# Mutations in a nanobody against a Halobacteriovorax DUF333 domain-containing protein

Target, the DUF333 domain-containing protein from Halobacteriovorax: MFKMIILSTFTIFFTFDLFAKDFQIMKIYEKDKFKEVKIYKEGSGKNTVFMNDTCKKSKDCLKRRVKQKKARGLAGHPGSKACKAIGNSEYKILKMENGNQIGFCRFSDGSMISAWSLLRD

Starting nanobody (numbered sequentially, not by an antibody scheme): QVQLAETGGGLVQPGGARTLSCAASESSIIFPTMGWYRQAPGKPRELVAEIDRAGNTNYGDSLKGRFTISRDNAANTVNLQMNNLAPEDTALYYCNALAVVNGLGIIYWGQGTQVTVSS

This is the structural model for those sequences.
Amino acid sequence: MFKMIILSTFTIFFTFDLFAKDFQIMKIYEKDKFKEVKIYKEGSGKNTVFMNDTCKKSKDCLKRRVKQKKARGLAGHPGSKACKAIGNSEYKILKMENGNQIGFCRFSDGSMISAWSLLRD
Amino acid sequence: QVQLAETGGGLVQPGGARTLSCAASESSIIFPTMGWYRQAPGKPRELVAEIDRAGNTNYGDSLKGRFTISRDNAANTVNLQMNNLAPEDTALYYCNALAVVNGLGIIYWGQGTQVTVSS
Repeated sequence: MFKMIILSTFTIFFTFDLFAKDFQIMKIYEKDKFKEVKIYKEGSGKNTVFMNDTCKKSKDCLKRRVKQKKARGLAGHPGSKACKAIGNSEYKILKMENGNQIGFCRFSDGSMISAWSLLRD
Repeated sequence: QVQLAETGGGLVQPGGARTLSCAASESSIIFPTMGWYRQAPGKPRELVAEIDRAGNTNYGDSLKGRFTISRDNAANTVNLQMNNLAPEDTALYYCNALAVVNGLGIIYWGQGTQVTVSS
């Protein structure tokens, strides 16, 4: 029943497969090829956070923050500086389907969070 | 869509000077950070300099105070003055800018301008 779109009046109480996608596919360049990553969005406006599935399932991932002063003096973009300041992470640039490039922190447990969002208040 | 246009590259003698300039195509967008990166053949891309809207700067470690970054906030331009150039400064120089759009930090790169230091 997950593809019965013609039942629009009753689709609300059918399967999860009929829900609109709550993720987008981004691309990461690694080992000379692009790989696809599912990225979820939470929040709005200046509190917007992008994250992968591992981060979404973690209770601590969305609480990560870095004060802008602690990112000072590190080489690279503010997002990269924030990522380095938290530690145990690597800075990765992901590409959206529209071509926009977004910096992410990838932590050793595989969780990924948008690097700019680490600087939110 | 934002485009960054670099100018000022070319061939220069050792000990010479160059000014690189970069202009962003969207005048209505605020860019909290603008800067310059470079990539020499066979080397990873590295930070040269970055500057925020208040004029705070950060420079790459290898520059020994020879480079100066500045920006014009009204024109959305960033300039890099390079002095006392040496062969190790030969690289493709990329303009970089961060925009914040609907809470997203979006990274823009220019196509690069080549600086070649040779005798």

All structures were computer models, and the effects on binding were predicted from them rather than measured.

## Round 1: L98M

L98M, in CDR3, was predicted to leave the binder about as potent at binding the target as the starting design. That design, the initial template, could not be placed reliably on the target, so L98 had no contacts to compare. In the variant, M98 rested against target H77, P78 and W116, but exchanging one flexible hydrophobic side chain for another apparently added little. The mutation was not kept.

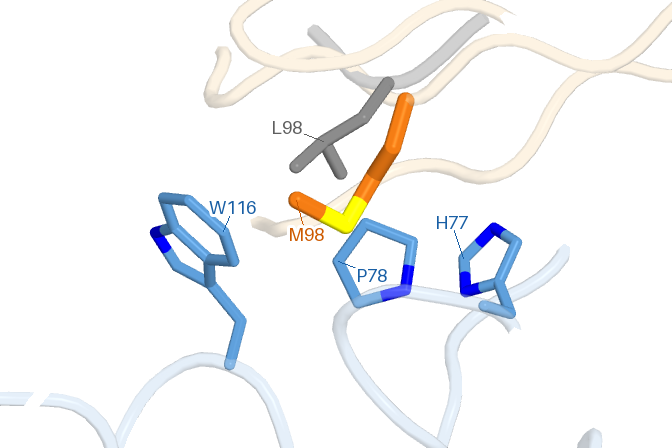
L98M with target H77, P78 and W116, showing the old side chain in gray, the new one in orange and target residues in blue. Each close-up shows one of several predicted models, with close polar atoms joined by dashes; a bond that most other predictions lack is treated as absent in the text.

## Round 2: T33I and L98M

T33I with L98M seemed to leave predicted affinity intact. Binder I33, in CDR1, lay against target G76 and H77, while M98 again met target H77, P78 and W116. Isoleucine offered this target loop more nonpolar surface at the price of the threonine hydroxyl, with no evident net benefit. The starting design remained the template.

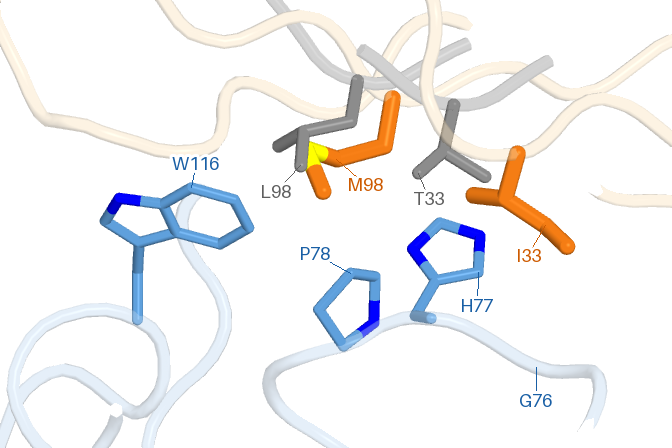
T33I and L98M with target G76, H77, P78 and W116.

## Round 3: G105L and I107L

The binder was modified through G105L and I107L, and its predicted affinity for the target fell. Neither template nor variant had a dependable binding mode, so contacts could not explain the drop. Replacing glycine may have restricted the CDR3 backbone, or moving the side-chain branch at position 107 may have altered its fit. Both mutations were discarded.

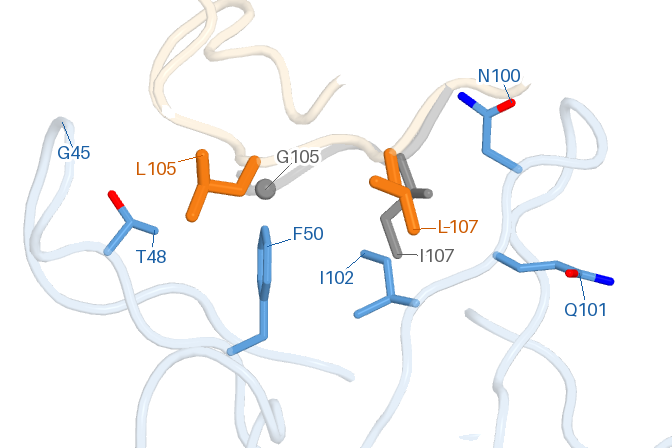
G105L and I107L with target G45, T48, F50, N100, Q101 and I102, the old binder overlaid on the new pose.

## Round 4: E50K and G105Y

Binding after E50K and G105Y was predicted to be weaker. The first mutation reversed a charge in CDR2, and the second put an aromatic ring on a CDR3 position that had lacked a side chain. Either could have been disruptive, but the variant's placement was too uncertain to tell. The template was unchanged.

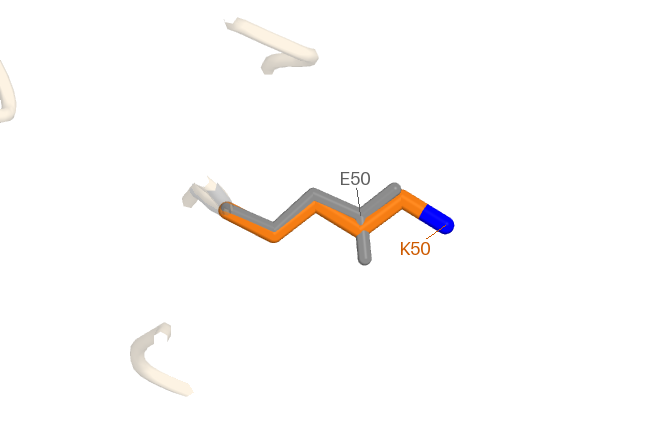
E50K, with the old binder overlaid on the new pose and no target residue near enough to be drawn.

## Round 5: G103K and I107A

Under G103K and I107A, the modelled interface with the target became weaker. Lysine brought length and positive charge to a flexible point in CDR3, while alanine removed most of the hydrophobic side chain at binder position 107. With no trustworthy arrangement of the complex, the loss could not be assigned to either, and neither was kept.

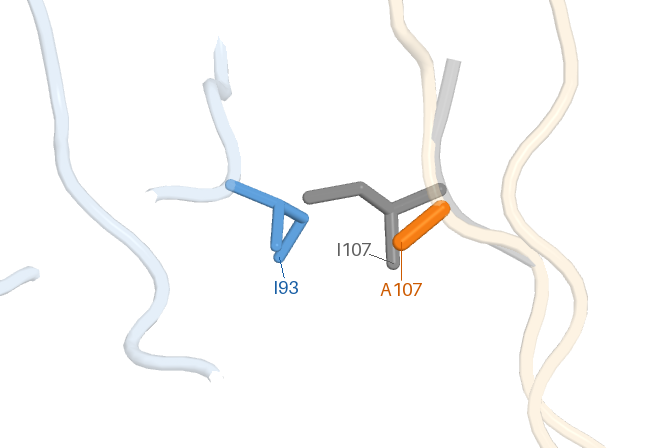
I107A with target I93, the old binder overlaid on the new pose.

## Round 6: V100T

V100T left the binder, by prediction, about as potent at binding the target as the template. Threonine preserved the branched shape of valine in CDR3 while replacing a methyl group with a hydroxyl. The binding mode remained unresolved after this small gain in polarity, and the template retained valine.

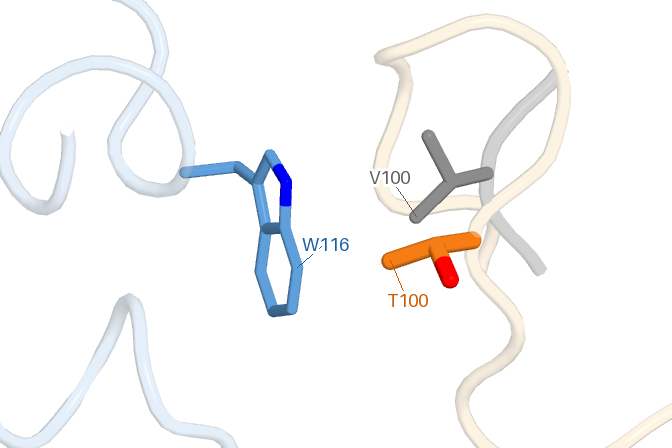
V100T with target W116.

## Round 7: L98E and I106V

L98E with I106V appeared to diminish computed affinity. The variant yielded no reliable contacts. Because methionine at binder position 98 had lain among the rings of target H77, P78 and W116, a carboxylate there may have been costly to bury, although the shorter side chain at position 106 could also have contributed. The pair was dropped.

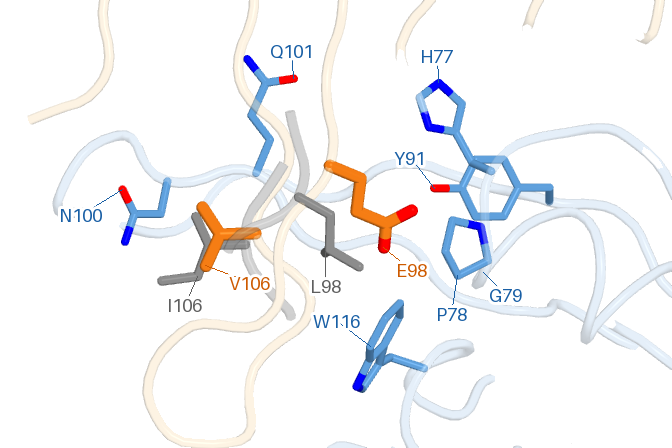
L98E and I106V with target H77, P78, G79, Y91, N100, Q101 and W116.

## Round 8: L104I and I107L

CDR3 was altered through L104I and I107L, and the binder's expected affinity fell. Both mutations conserved size and hydrophobicity and only moved a branch point, which suggested that side-chain shape mattered in this loop. The complex was again too poorly defined to show how, and the starting design stayed as the template.

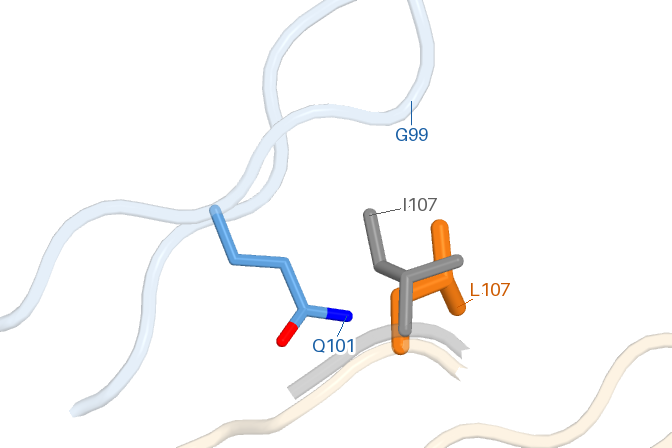
I107L with target G99 and Q101, the old binder overlaid on the new pose.

## Round 9: D52N and L104I

Binding after D52N and L104I was predicted to be far stronger. Unlike the template, this variant settled into a defined position on the target. Binder N52, in CDR2, formed a hydrogen bond to the backbone of target L74 and lay against A75, while binder I104 packed against target T48, F50 and I102.

Asparagine is neutral and can donate a hydrogen bond, so it plausibly suited exposed backbone better than a negatively charged aspartate. Isoleucine, for its part, matched a largely hydrophobic patch. L104I had also been present in round 8, which hinted that D52N helped here or that I107L had done harm there, but neither was tested alone. Both D52N and L104I entered the new template.

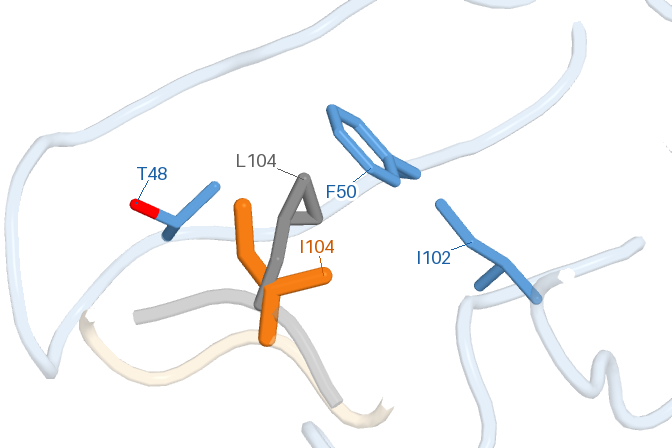
L104I with target T48, F50 and I102.

## Round 10: G103P

Under G103P, the interface was predicted to become weaker. Binder G103 had only grazed target G45, K46, T48 and W116. Proline made fuller contact with G45, K46 and T48, but the neighboring binder residue I104 lost its packing against target T48. The rigid ring may have reshaped the CDR3 turn at a cost greater than the value of its own contacts. Glycine was retained.

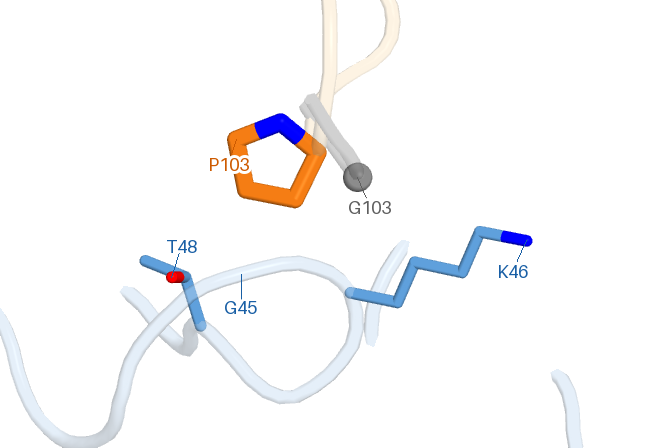
G103P with target G45, K46 and T48.

## Round 11: N56Q and I107L

N56Q and I107L were predicted to render the binder far less potent at binding the target than the template. Binder Q56, like N56, merely brushed target G73 and A75. Binder L107 preserved the packing of I107 against target H77, I93 and Q101, as well as its main-chain hydrogen bond with Q101. Binder G103 even gained a main-chain hydrogen bond with target G45.

The contacts therefore did not explain so large a loss. I107L had also been part of the setbacks in rounds 3 and 8, suggesting a preference for β-branched isoleucine, though always alongside another mutation. The template was unchanged.

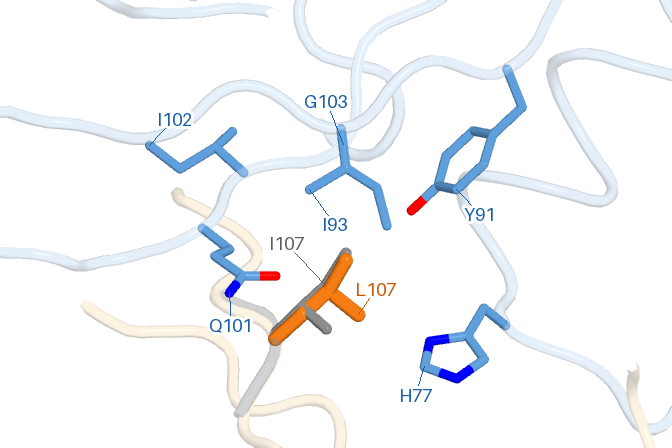
I107L with target H77, Y91, I93, Q101, I102 and G103.

## Round 12: P32T and V100M

P32T with V100M seemed to enhance predicted affinity. In the template, binder P32 and V100 had both leaned on target W116. Afterward, T32 had left the tryptophan and only skimmed target P78, while M100 maintained the contact with W116. Elsewhere, binder E50 gained a salt bridge with target K81, and binder I104 lost its packing against target I102.

The longer, polarizable methionine may have fitted the indole ring better, or removing proline may have let CDR1 relax. Their contributions could not be separated, and both were carried forward in the template.

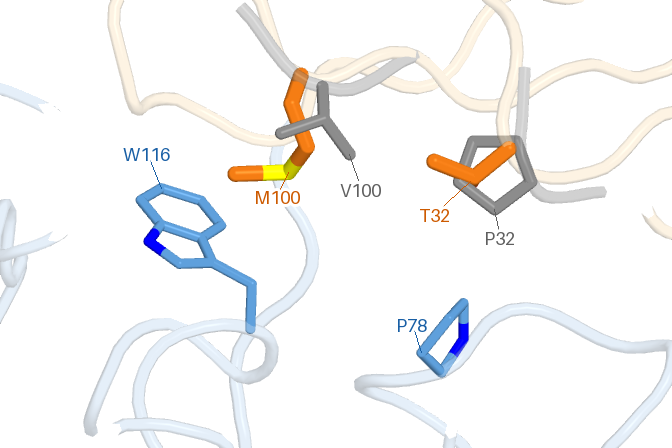
P32T and V100M with target P78 and W116.

## Round 13: L98Y

The binder was modified through L98Y alone, and its predicted affinity rose sharply. Leucine had packed against target H77, whereas tyrosine covered both H77 and P78. Aromatic rings associate well with histidine and proline, which could explain a gain that methionine had not delivered, albeit in the earlier template.

The changes extended beyond the mutated site. Binder N52 gained a hydrogen bond to the backbone of target G73, binder N56 closed onto the same glycine, and binder I107 reached target I102. The salt bridge from binder E50 to target K81 disappeared, as did the packing of N52 against target A75, so neither appeared essential. This variant became the template.

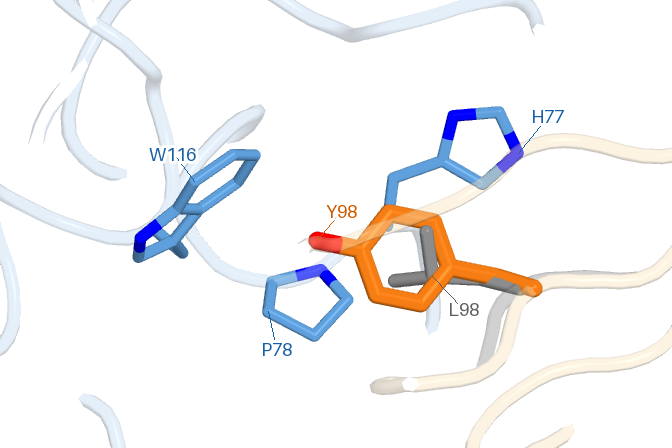
L98Y with target H77, P78 and W116.

## Round 14: Y98N and G103K

Computed binding after Y98N and G103K was far weaker, and the binder could no longer be positioned with confidence. Y98N removed the ring that had covered target H77 and P78. G103K placed a long, charged side chain where glycine had made only glancing contact with target G45, K46, T48 and W116. Lost packing, crowding or repulsion from target K46 could each have contributed. Neither mutation was kept.

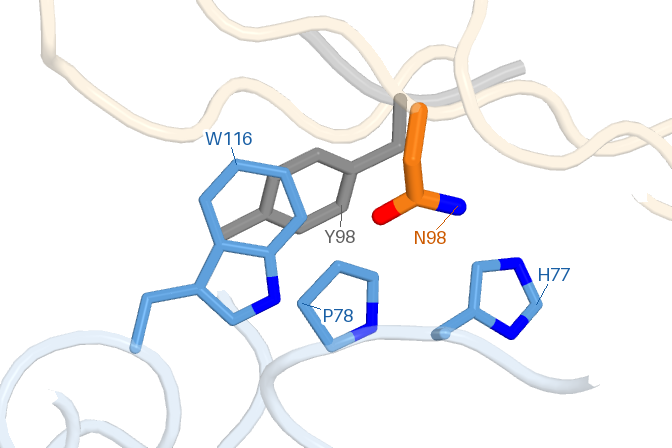
Y98N with target H77, P78 and W116.

## Round 15: N102D

Under N102D, the modelled interface became neither appreciably stronger nor weaker. Binder N102 had scarcely reached target G45, and D102 did likewise. This CDR3 position probably lay far enough toward the edge of the interface for an added negative charge to remain solvated. The template kept asparagine.

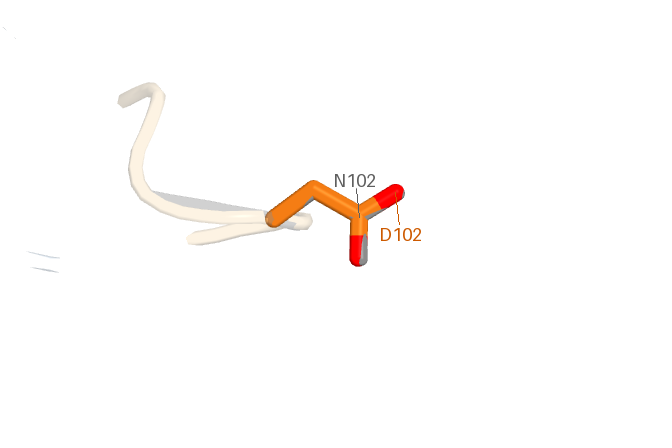
N102D, with no target residue near enough to be drawn.

## Round 16: N52D and Y98M

N52D and Y98M rendered the binder, by prediction, far less potent at binding the target than the template. Binder N52 had been hydrogen-bonded to the backbone of target G73 and L74, whereas D52 made only marginal contact with A75. Binder M98 still lay against target H77 and P78, but binder I107 lost its packing against target I102.

A carboxylate cannot donate hydrogen bonds to backbone carbonyls, which offered a likely reason consistent with round 9. However, the aromatic ring at position 98 was removed at the same time and may have accounted for part of the loss. Both mutations were rejected.

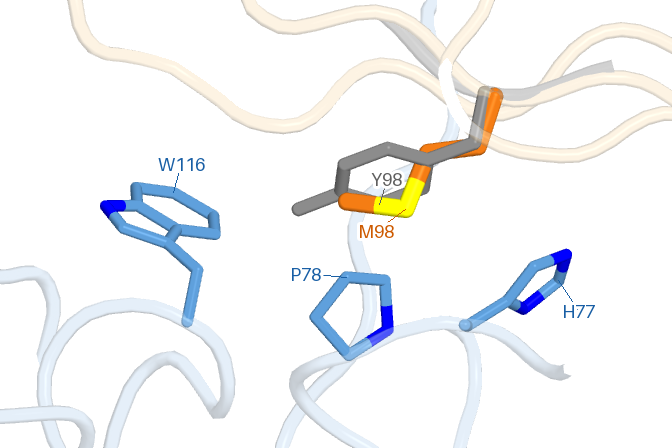
Y98M with target H77, P78 and W116.

## Round 17: N58W and Y98F

N58W with Y98F seemed to diminish predicted affinity. Binder N58, in CDR2, had rested against target K81, while W58 lay against target A75 instead. Binder F98 preserved the packing against target H77 and P78. Nearby, binder T33 lost both its packing and its hydrogen bond with target G76, binder N52 lost its bond to the backbone of target G73, and binder E50 gained one to the backbone of G76.

The bulky tryptophan may have shifted the binder along this target loop, although a role for the missing tyrosine hydroxyl could not be excluded. The template was retained.

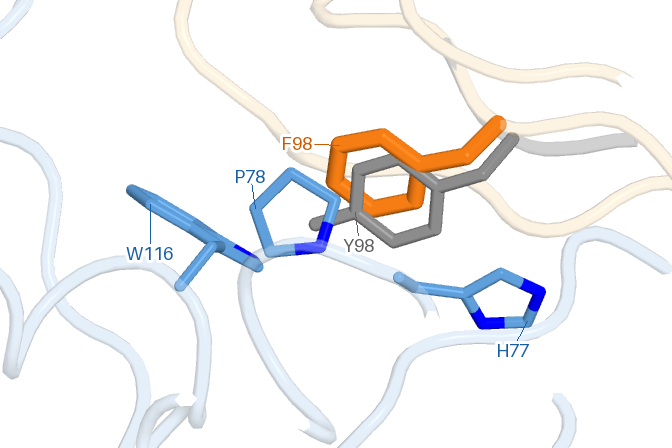
Y98F with target H77, P78 and W116.

## The combined design: P32T, D52N, L98Y, V100M and L104I

The best design overall was the template established in round 13: QVQLAETGGGLVQPGGARTLSCAASESSIIFTTMGWYRQAPGKPRELVAEINRAGNTNYGDSLKGRFTISRDNAANTVNLQMNNLAPEDTALYYCNAYAMVNGIGIIYWGQGTQVTVSS

It was predicted to bind far better than the starting nanobody, and its interface was modelled with confidence.

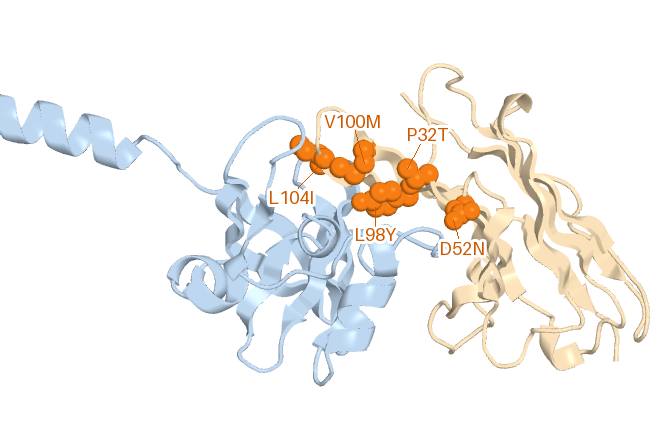
The whole final complex, with the target in pale blue, the binder in pale orange and side chains that differ from the start as orange spheres.

## What the predictions favored

Along the target loop from G73 to P78, the predictions favored compact polar groups facing the backbone and an aromatic ring against H77 and P78. Tyrosine at binder position 98 was the best-supported choice, being the only gain traced to a single mutation. A neutral amide appeared to suit binder position 52, where asparagine bonded to the backbone of target G73 and L74. Binder T33 and N96 added hydrogen bonds to target G76 and H77, respectively, while binder E50 and N56 lined the loop and N58 met target K81.

Elsewhere, the favored design relied on hydrophobic CDR3 side chains: M100 against target W116, I104 against target F50 and W116, and I106 against target N100. Binder I107 packed against target H77, I93, Q101 and I102 and paired its backbone with that of Q101, which also formed a hydrogen bond with the binder's framework residue W109.

The predictions disfavored proline in place of binder G103. On the weaker evidence of paired mutations, they also argued against aspartate at binder position 52, glutamate or asparagine at 98, leucine or alanine at 107, lysine at 50 or 103, and larger side chains at 56, 58 or 105.